# A nanobody against a DUF3887 domain-containing protein

The target is a DUF3887 domain-containing protein from Cyanophyceae.

Target sequence: MKPVLPLILLMLLTAPAVNIQPAQAQAETPTNDPALEALSLSPLDLNRAKNQARQFAERLNGGLQTYRAEPSMHGPSAESPYRVTEAGQLEFNFFGRAPGASNYTIETVIVVDPDTWELDMIYNGAIRPRDDSEG

Starting nanobody, numbered sequentially rather than by an antibody scheme: QLQLVESGGGLVQAGGSMRLSCAASGTSLKGLVGWHRQAPGKQRELVARILRKKIDYDDSVKGRFTISRDNTKNTVYLQMNSLKVEDTAVYYCAAKRGFLIGDLNRWDYWGQGTQVTVSS

Predicted complex (target, then binder):
Amino acid sequence: MKPVLPLILLMLLTAPAVNIQPAQAQAETPTNDPALEALSLSPLDLNRAKNQARQFAERLNGGLQTYRAEPSMHGPSAESPYRVTEAGQLEFNFFGRAPGASNYTIETVIVVDPDTWELDMIYNGAIRPRDDSEG
Amino acid sequence: QLQLVESGGGLVQAGGSMRLSCAASGTSLKGLVGWHRQAPGKQRELVARILRKKIDYDDSVKGRFTISRDNTKNTVYLQMNSLKVEDTAVYYCAAKRGFLIGDLNRWDYWGQGTQVTVSS
């Protein structure tokens, strides 16, 4: 009988896998950062940027068998090592190491454009001496 | 170093229009920029600010004023329409430099200002 096709379409409507879960909103803590507010960037946007920057560093450094970013790149985005650049982009500056190593050996600086989500590698190499005097 | 020069001020009748320019030299003006004003006897107040594609207006000017940026001319504009006598003030362009940390109302560079006088 030809009416079986409507039942198949009904079964597609029973894909309640599109479940409304507030877990994403509950998983991210608000940042209270005026720069993120000024850019209309949500905690979810910051989390996306963090994950993309971390994953890019993983690719730059030979994959997860040879590289692991610091824990702050794996936790809540509000606690990640981000700064908002003068032009309103998200800069992440973080350390990495071989899995199980006791010391960090790699410094990575990646800028994420919050309009295009393009990434720019500014630095990836040996940890540099820090100058804390001016900005 | 960054320098800011406002222009376009003057005398205008109430209900009229005026366009202010904030031209930058020294470096590109690509970050947070704000137009401010200071009326006689009052504190300087933010009128409009722009960062990338995001714009904020003071409620007193919303719908009448438009801030815009022209990257090819390294210039930020304030188009002022339907001007009122209470818009009379010295108008200042300001910019924030470096990483955007903390209070965004702490501006690093200021122009010298341009007078706008709205007569009844």

All structures here are computed models, and the binding outcomes drawn from them are predictions, not measurements.

## CDR3 and the target's strands

The starting nanobody serves as the template, the best design so far. The first variant carries F99Y and L104M in CDR3, where F99 lies against target R83, T85 and E91, and L104 against target P34. For binding, the pair is predicted to be strongly detrimental, and the template stands. No reliable complex emerges, and the contacts do not explain why such mild changes cost so much.

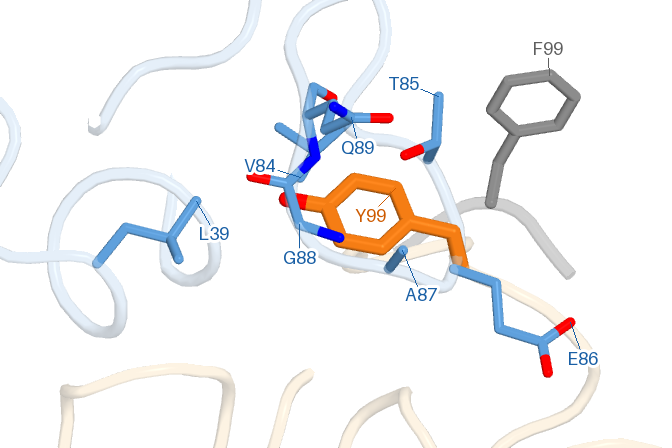
F99Y near target V84, T85 and E86, with the old side chain gray, the new one orange and the target blue. Throughout, dashed lines are the polar contacts of just the one model drawn; the discussion ignores those that don't recur across predictions.

R52F, in CDR2, accompanies F99E. Binder R52 touches target L39, A87, G88 and P114, hydrogen-bonds to the A87 backbone and forms salt bridges with D113 and D115; F99 covers target R83, T85 and E91. The prediction flags a large affinity loss, and neither mutation is kept. The binding geometry is uncertain, but phenylalanine cannot form salt bridges, and glutamate may repel target E91.

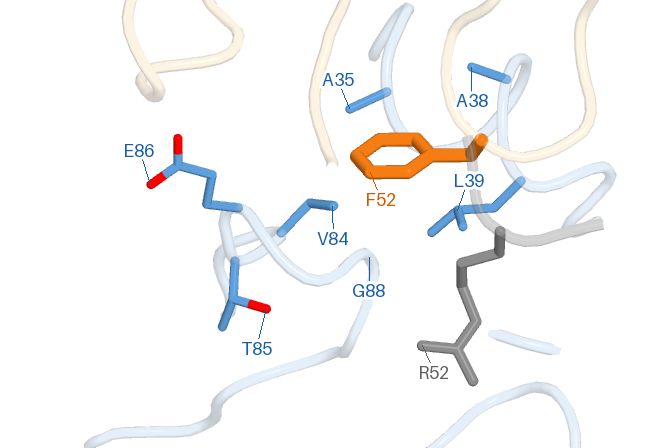
R52F with target A38, L39 and G88.

L32I and R97G both concern target E86, which L32 of CDR1 grazes and R97 of CDR3 holds through packing and a salt bridge. Computed affinity declines sharply, leaving the template unchanged. The variant finds no definite position on the target. Losing the charge partner of E86 is a plausible cause, though L32I may contribute.

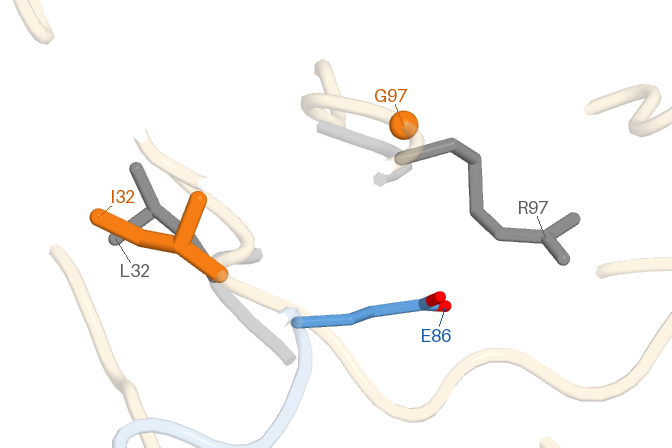
R97G and L32I beside target E86.

R97N and F99L alter the salt bridge to target E86 and the ring over target R83, T85 and E91. The predicted call is greatly reduced binding, so both are dropped. No dependable new contacts can be assigned. Asparagine is short and neutral, and leucine lacks a flat face, so either could loosen CDR3.

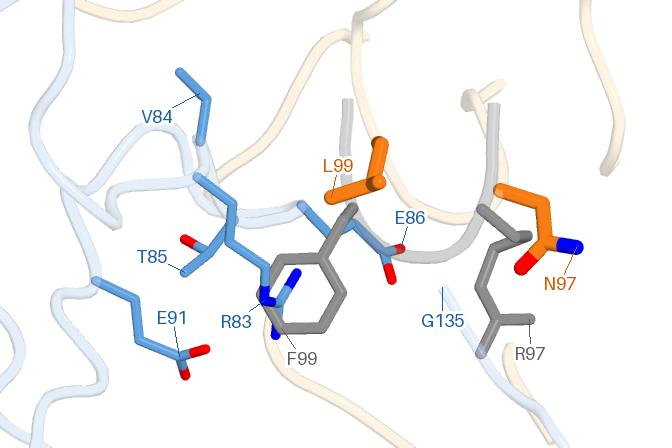
F99L and R97N with target R83, T85, E86 and E91.

## CDR1, CDR2 and the acidic loops

L32H changes a marginal neighbor of target E86, while R52F replaces the partner of target D113 and D115. In the model this looks like a far worse binder than the template, which stays. Its placement is unresolved. R52F has now fared poorly in two pairings, suggesting that an aromatic ring cannot stand in for the charge.

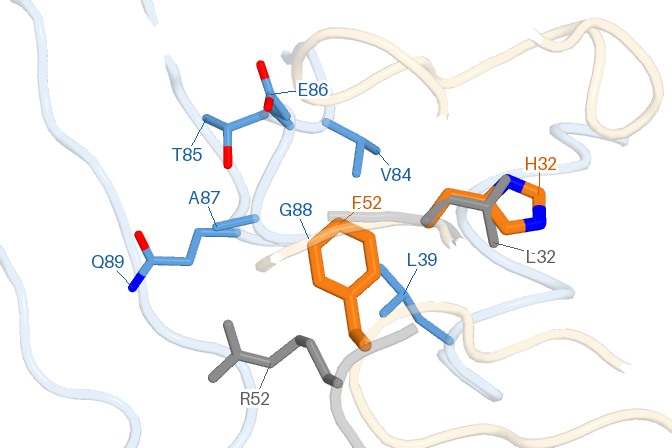
R52F and L32H with target L39, E86, A87 and G88.

L32F and R52I revisit the same light contact with target E86 and the same salt bridges. This binder is expected to grip the target much less well and is set aside. It settles into no clear arrangement. Isoleucine, like phenylalanine, probably leaves the target's aspartates without a partner, although its effect cannot be separated from that of L32F.

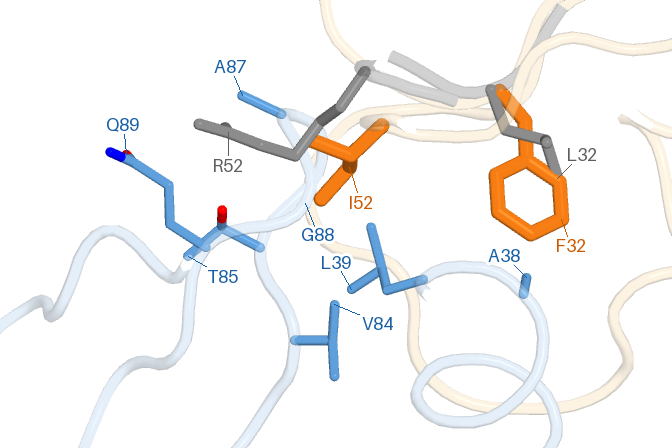
R52I and L32F with target L39, A87 and G88.

## Around target L39 and the strand face

K54S comes with F99Y. Binder K54 rests on target L39 and S40, and F99 on target R83, T85 and E91. The pair is predicted to be beneficial for binding and enters the template. S54 touches L39 and hydrogen-bonds to the target backbone at A38 and L39. Y99 keeps the ring's packing and adds hydrogen bonds to R83 and E91. Either hydroxyl could account for the gain, but the first variant shows that tyrosine does not guarantee one.

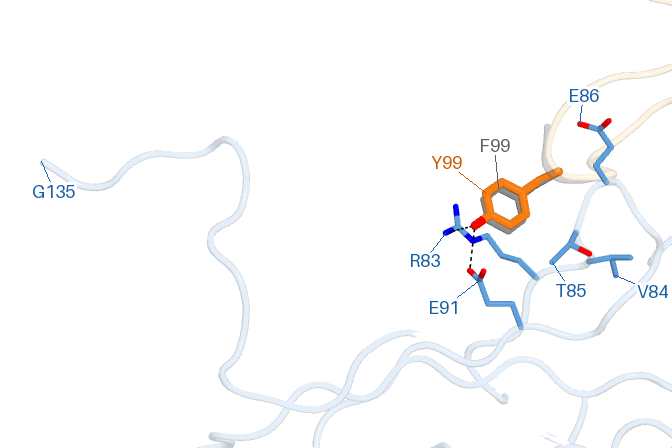
F99Y with target R83, T85 and E91.

L51W and R52S alter adjacent CDR2 residues. Both originals touch target L39, and R52 also engages the target's A87 backbone, G88 and D113 through D115. A large loss of affinity is flagged in the prediction, and neither is retained. The modeled complex is too uncertain to read. Tryptophan may crowd L39, while serine lacks arginine's reach and charge.

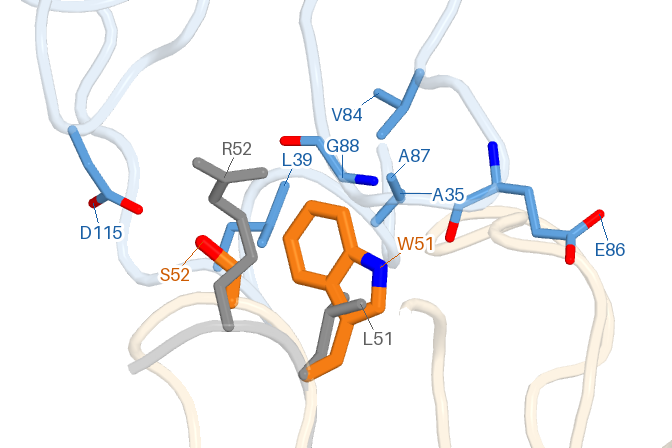
R52S and L51W with target L39, A87, G88 and D115.

S54K restores the original lysine, alongside R97K. In the template, S54 bonds to the backbone of target A38 and L39, and R97 pairs with target E86. Predicted affinity improves, and both mutations are carried forward. K54 trades the hydrogen bonds for packing against L39 and S40, while K97 keeps a positive charge nearby but only brushes E86 in this model. These contacts do not explain the gain.

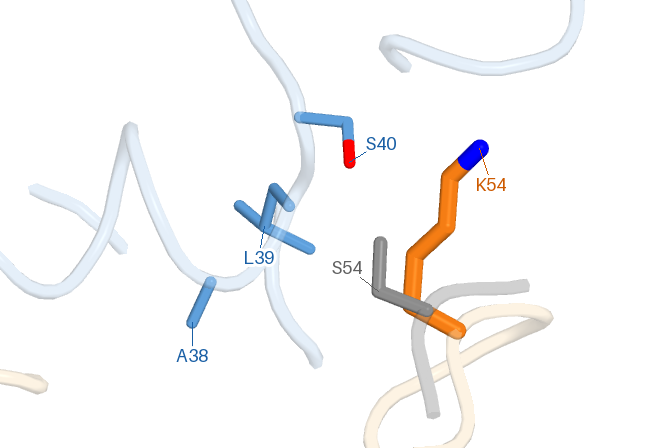
S54K beside target A38, L39 and S40.

## The target's helix and the interface rim

R49L and G102M change binder residues that skim the target's helix, at A38 and P34 respectively. The computed verdict is much weaker binding, and the template is retained. No trustworthy bound structure results. Slight contact need not mean freedom to mutate, since either residue may help shape the binder's loops.

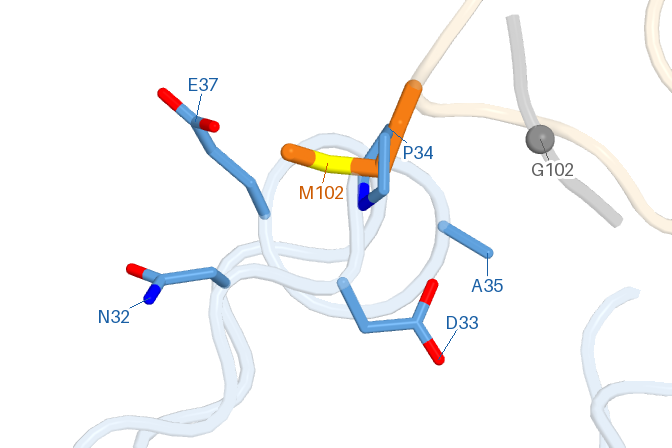
G102M near target D33, P34 and A35.

K30R is paired with Y99F. Binder K30 lies at the fringe of target E86 and A87, while Y99 covers target T85 and hydrogen-bonds to R83 and E91. The variant is modeled as a far poorer binder than the template and is discarded. Its orientation is undetermined. Removing the hydroxyl forfeits those hydrogen bonds, a likely cost, though K30R may share the blame.

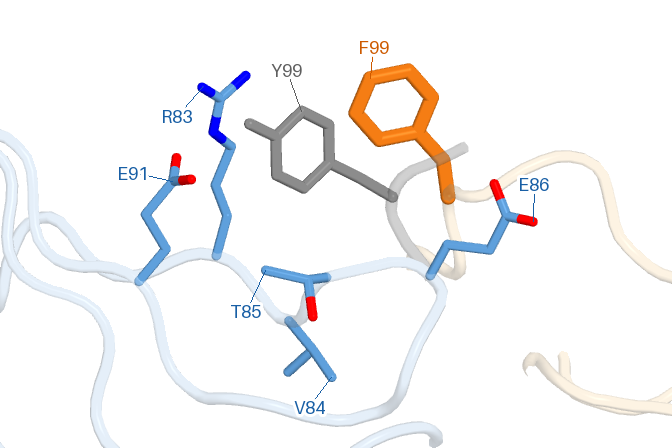
Y99F with target R83, T85 and E91.

L104M and W107F both fall in CDR3, where L104 touches target P34 and W107 has no persistent target contact. With these mutations the binder is predicted to grip better, and it becomes the template. M104 spreads across P34, A35 and A38, while F107 still makes no lasting contact. Flexible methionine plausibly fits this nonpolar helix surface. However, L104M also appears in the first variant, so its value may depend on context, or F107 may help indirectly.

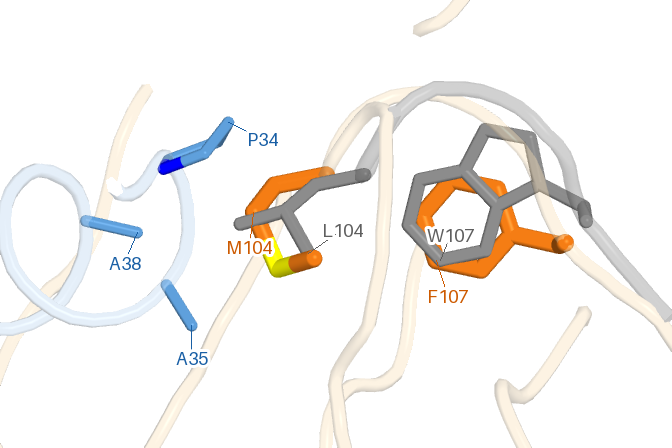
L104M and W107F with target P34, A35 and A38.

## The aspartate pair and the E86 loop

R52K and Y99F change the binder's link to the target's A87 backbone, P114 and aspartates, and its hydrogen bonds to target R83 and E91. The combination is computed to be highly detrimental and is not adopted. K52 keeps the salt bridges to D113 and D115 but loses the A87 hydrogen bond and the P114 contact. F99 keeps its packing without the hydrogen bonds. Charge and shape alone appear insufficient, though the loss cannot be divided between the mutations.

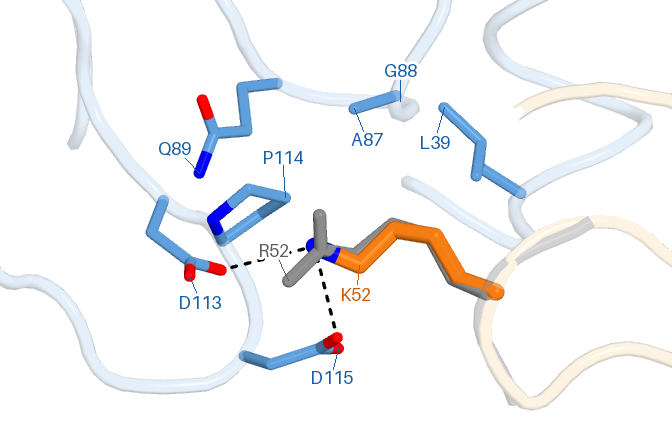
R52K with target A87, D113, P114 and D115.

R52K is next combined with G98K. Binder R52 spans target A87 and the aspartates, and the G98 backbone hydrogen-bonds to target E86. The prediction signals a steep affinity loss, so the template remains. No convincing interface forms. Lysine may again fall short of arginine, and a long side chain at position 98 may obstruct the backbone's approach.

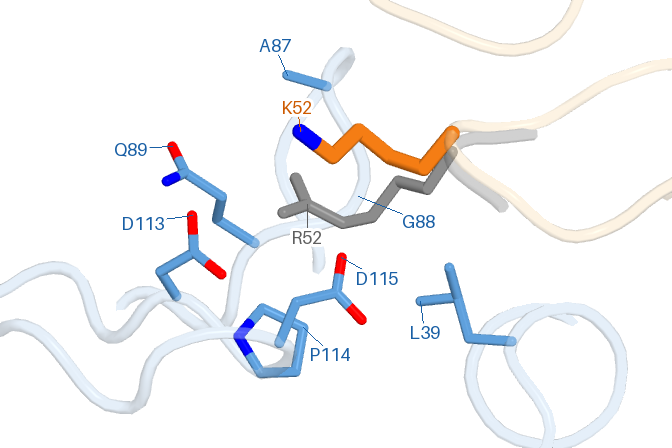
R52K with target L39, G88, D113 and D115.

G31E and G98A replace binder glycines: G31 lightly contacts target E86 and A87, and G98 bonds to E86 through its backbone. Modeled affinity falls greatly, and both glycines stay. The new contacts cannot be established. Glutamate may repel E86, and even a methyl group at position 98 may distort CDR3.

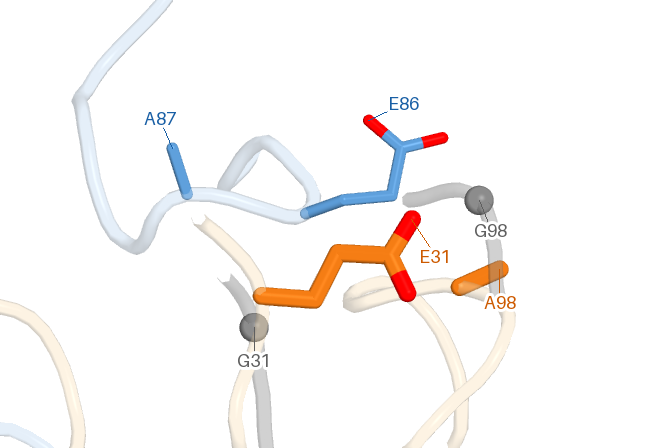
G31E and G98A beside target E86 and A87.

L51F and G102I enlarge binder L51, which leans on target L39, and G102, which just reaches target P34. The predicted call is severely reduced binding, and neither is carried forward. The model yields no secure placement. As with the earlier enlargements at these positions, crowding or altered loop shape is a reasonable guess.

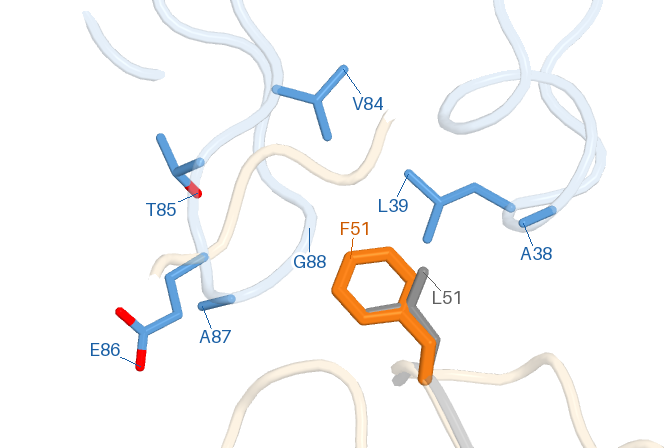
L51F near target A38, L39 and V84.

R52Y and K97H replace the binder's salt-bridge partners for target D113 and D115 and for target E86, which K97 engages in the current template's model. The variant is predicted to be a far worse binder than the template, which is kept. Its binding mode is unclear. Tyrosine is neutral and histidine mostly so, which probably leaves both acidic sites unpaired.

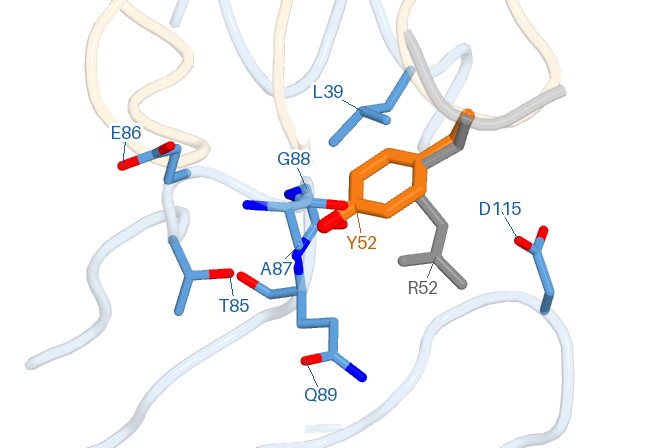
R52Y with target L39, A87, G88 and D115.

## The whole interface

The best design carries R97K, F99Y, L104M and W107F, with lysine restored at position 54. It is predicted to bind far better than the start, through a confidently modeled interface.

Final sequence: QLQLVESGGGLVQAGGSMRLSCAASGTSLKGLVGWHRQAPGKQRELVARILRKKIDYDDSVKGRFTISRDNTKNTVYLQMNSLKVEDTAVYYCAAKKGYLIGDMNRFDYWGQGTQVTVSS

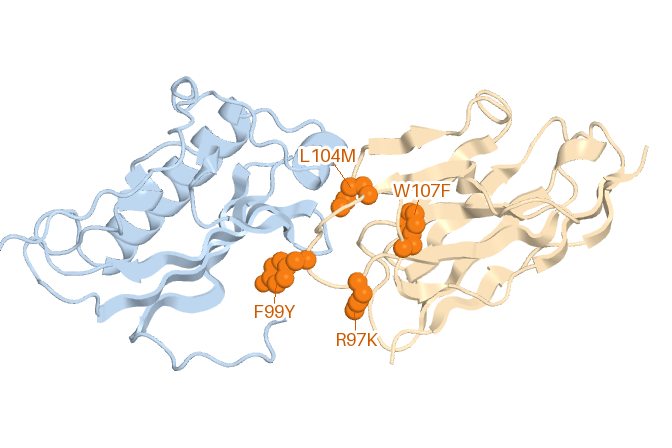
The final complex, with the target pale blue, the binder pale orange and side chains that differ from the start as orange spheres.

In CDR2, the predictions favor arginine at position 52, joining salt bridges to target D113 and D115 with a hydrogen bond to the A87 backbone. Around it, binder L51 and K54 cover target L39, and binder K53 touches D115.

In CDR3, they favor a positive side chain at 97 and glycine at 98 facing target E86, and tyrosine at 99 for target R83 and E91. Binder L100, never varied, pairs backbone to backbone with target V84, and methionine at 104, accompanied by F107, lies along the target's helix.

The predictions disfavor variants that replace R52, neutralize position 97, remove the Y99 hydroxyl, put aromatic bulk at 51 or add side chains at glycines 31, 98 and 102. Because every variant carries two mutations, these preferences describe combinations more securely than single residues.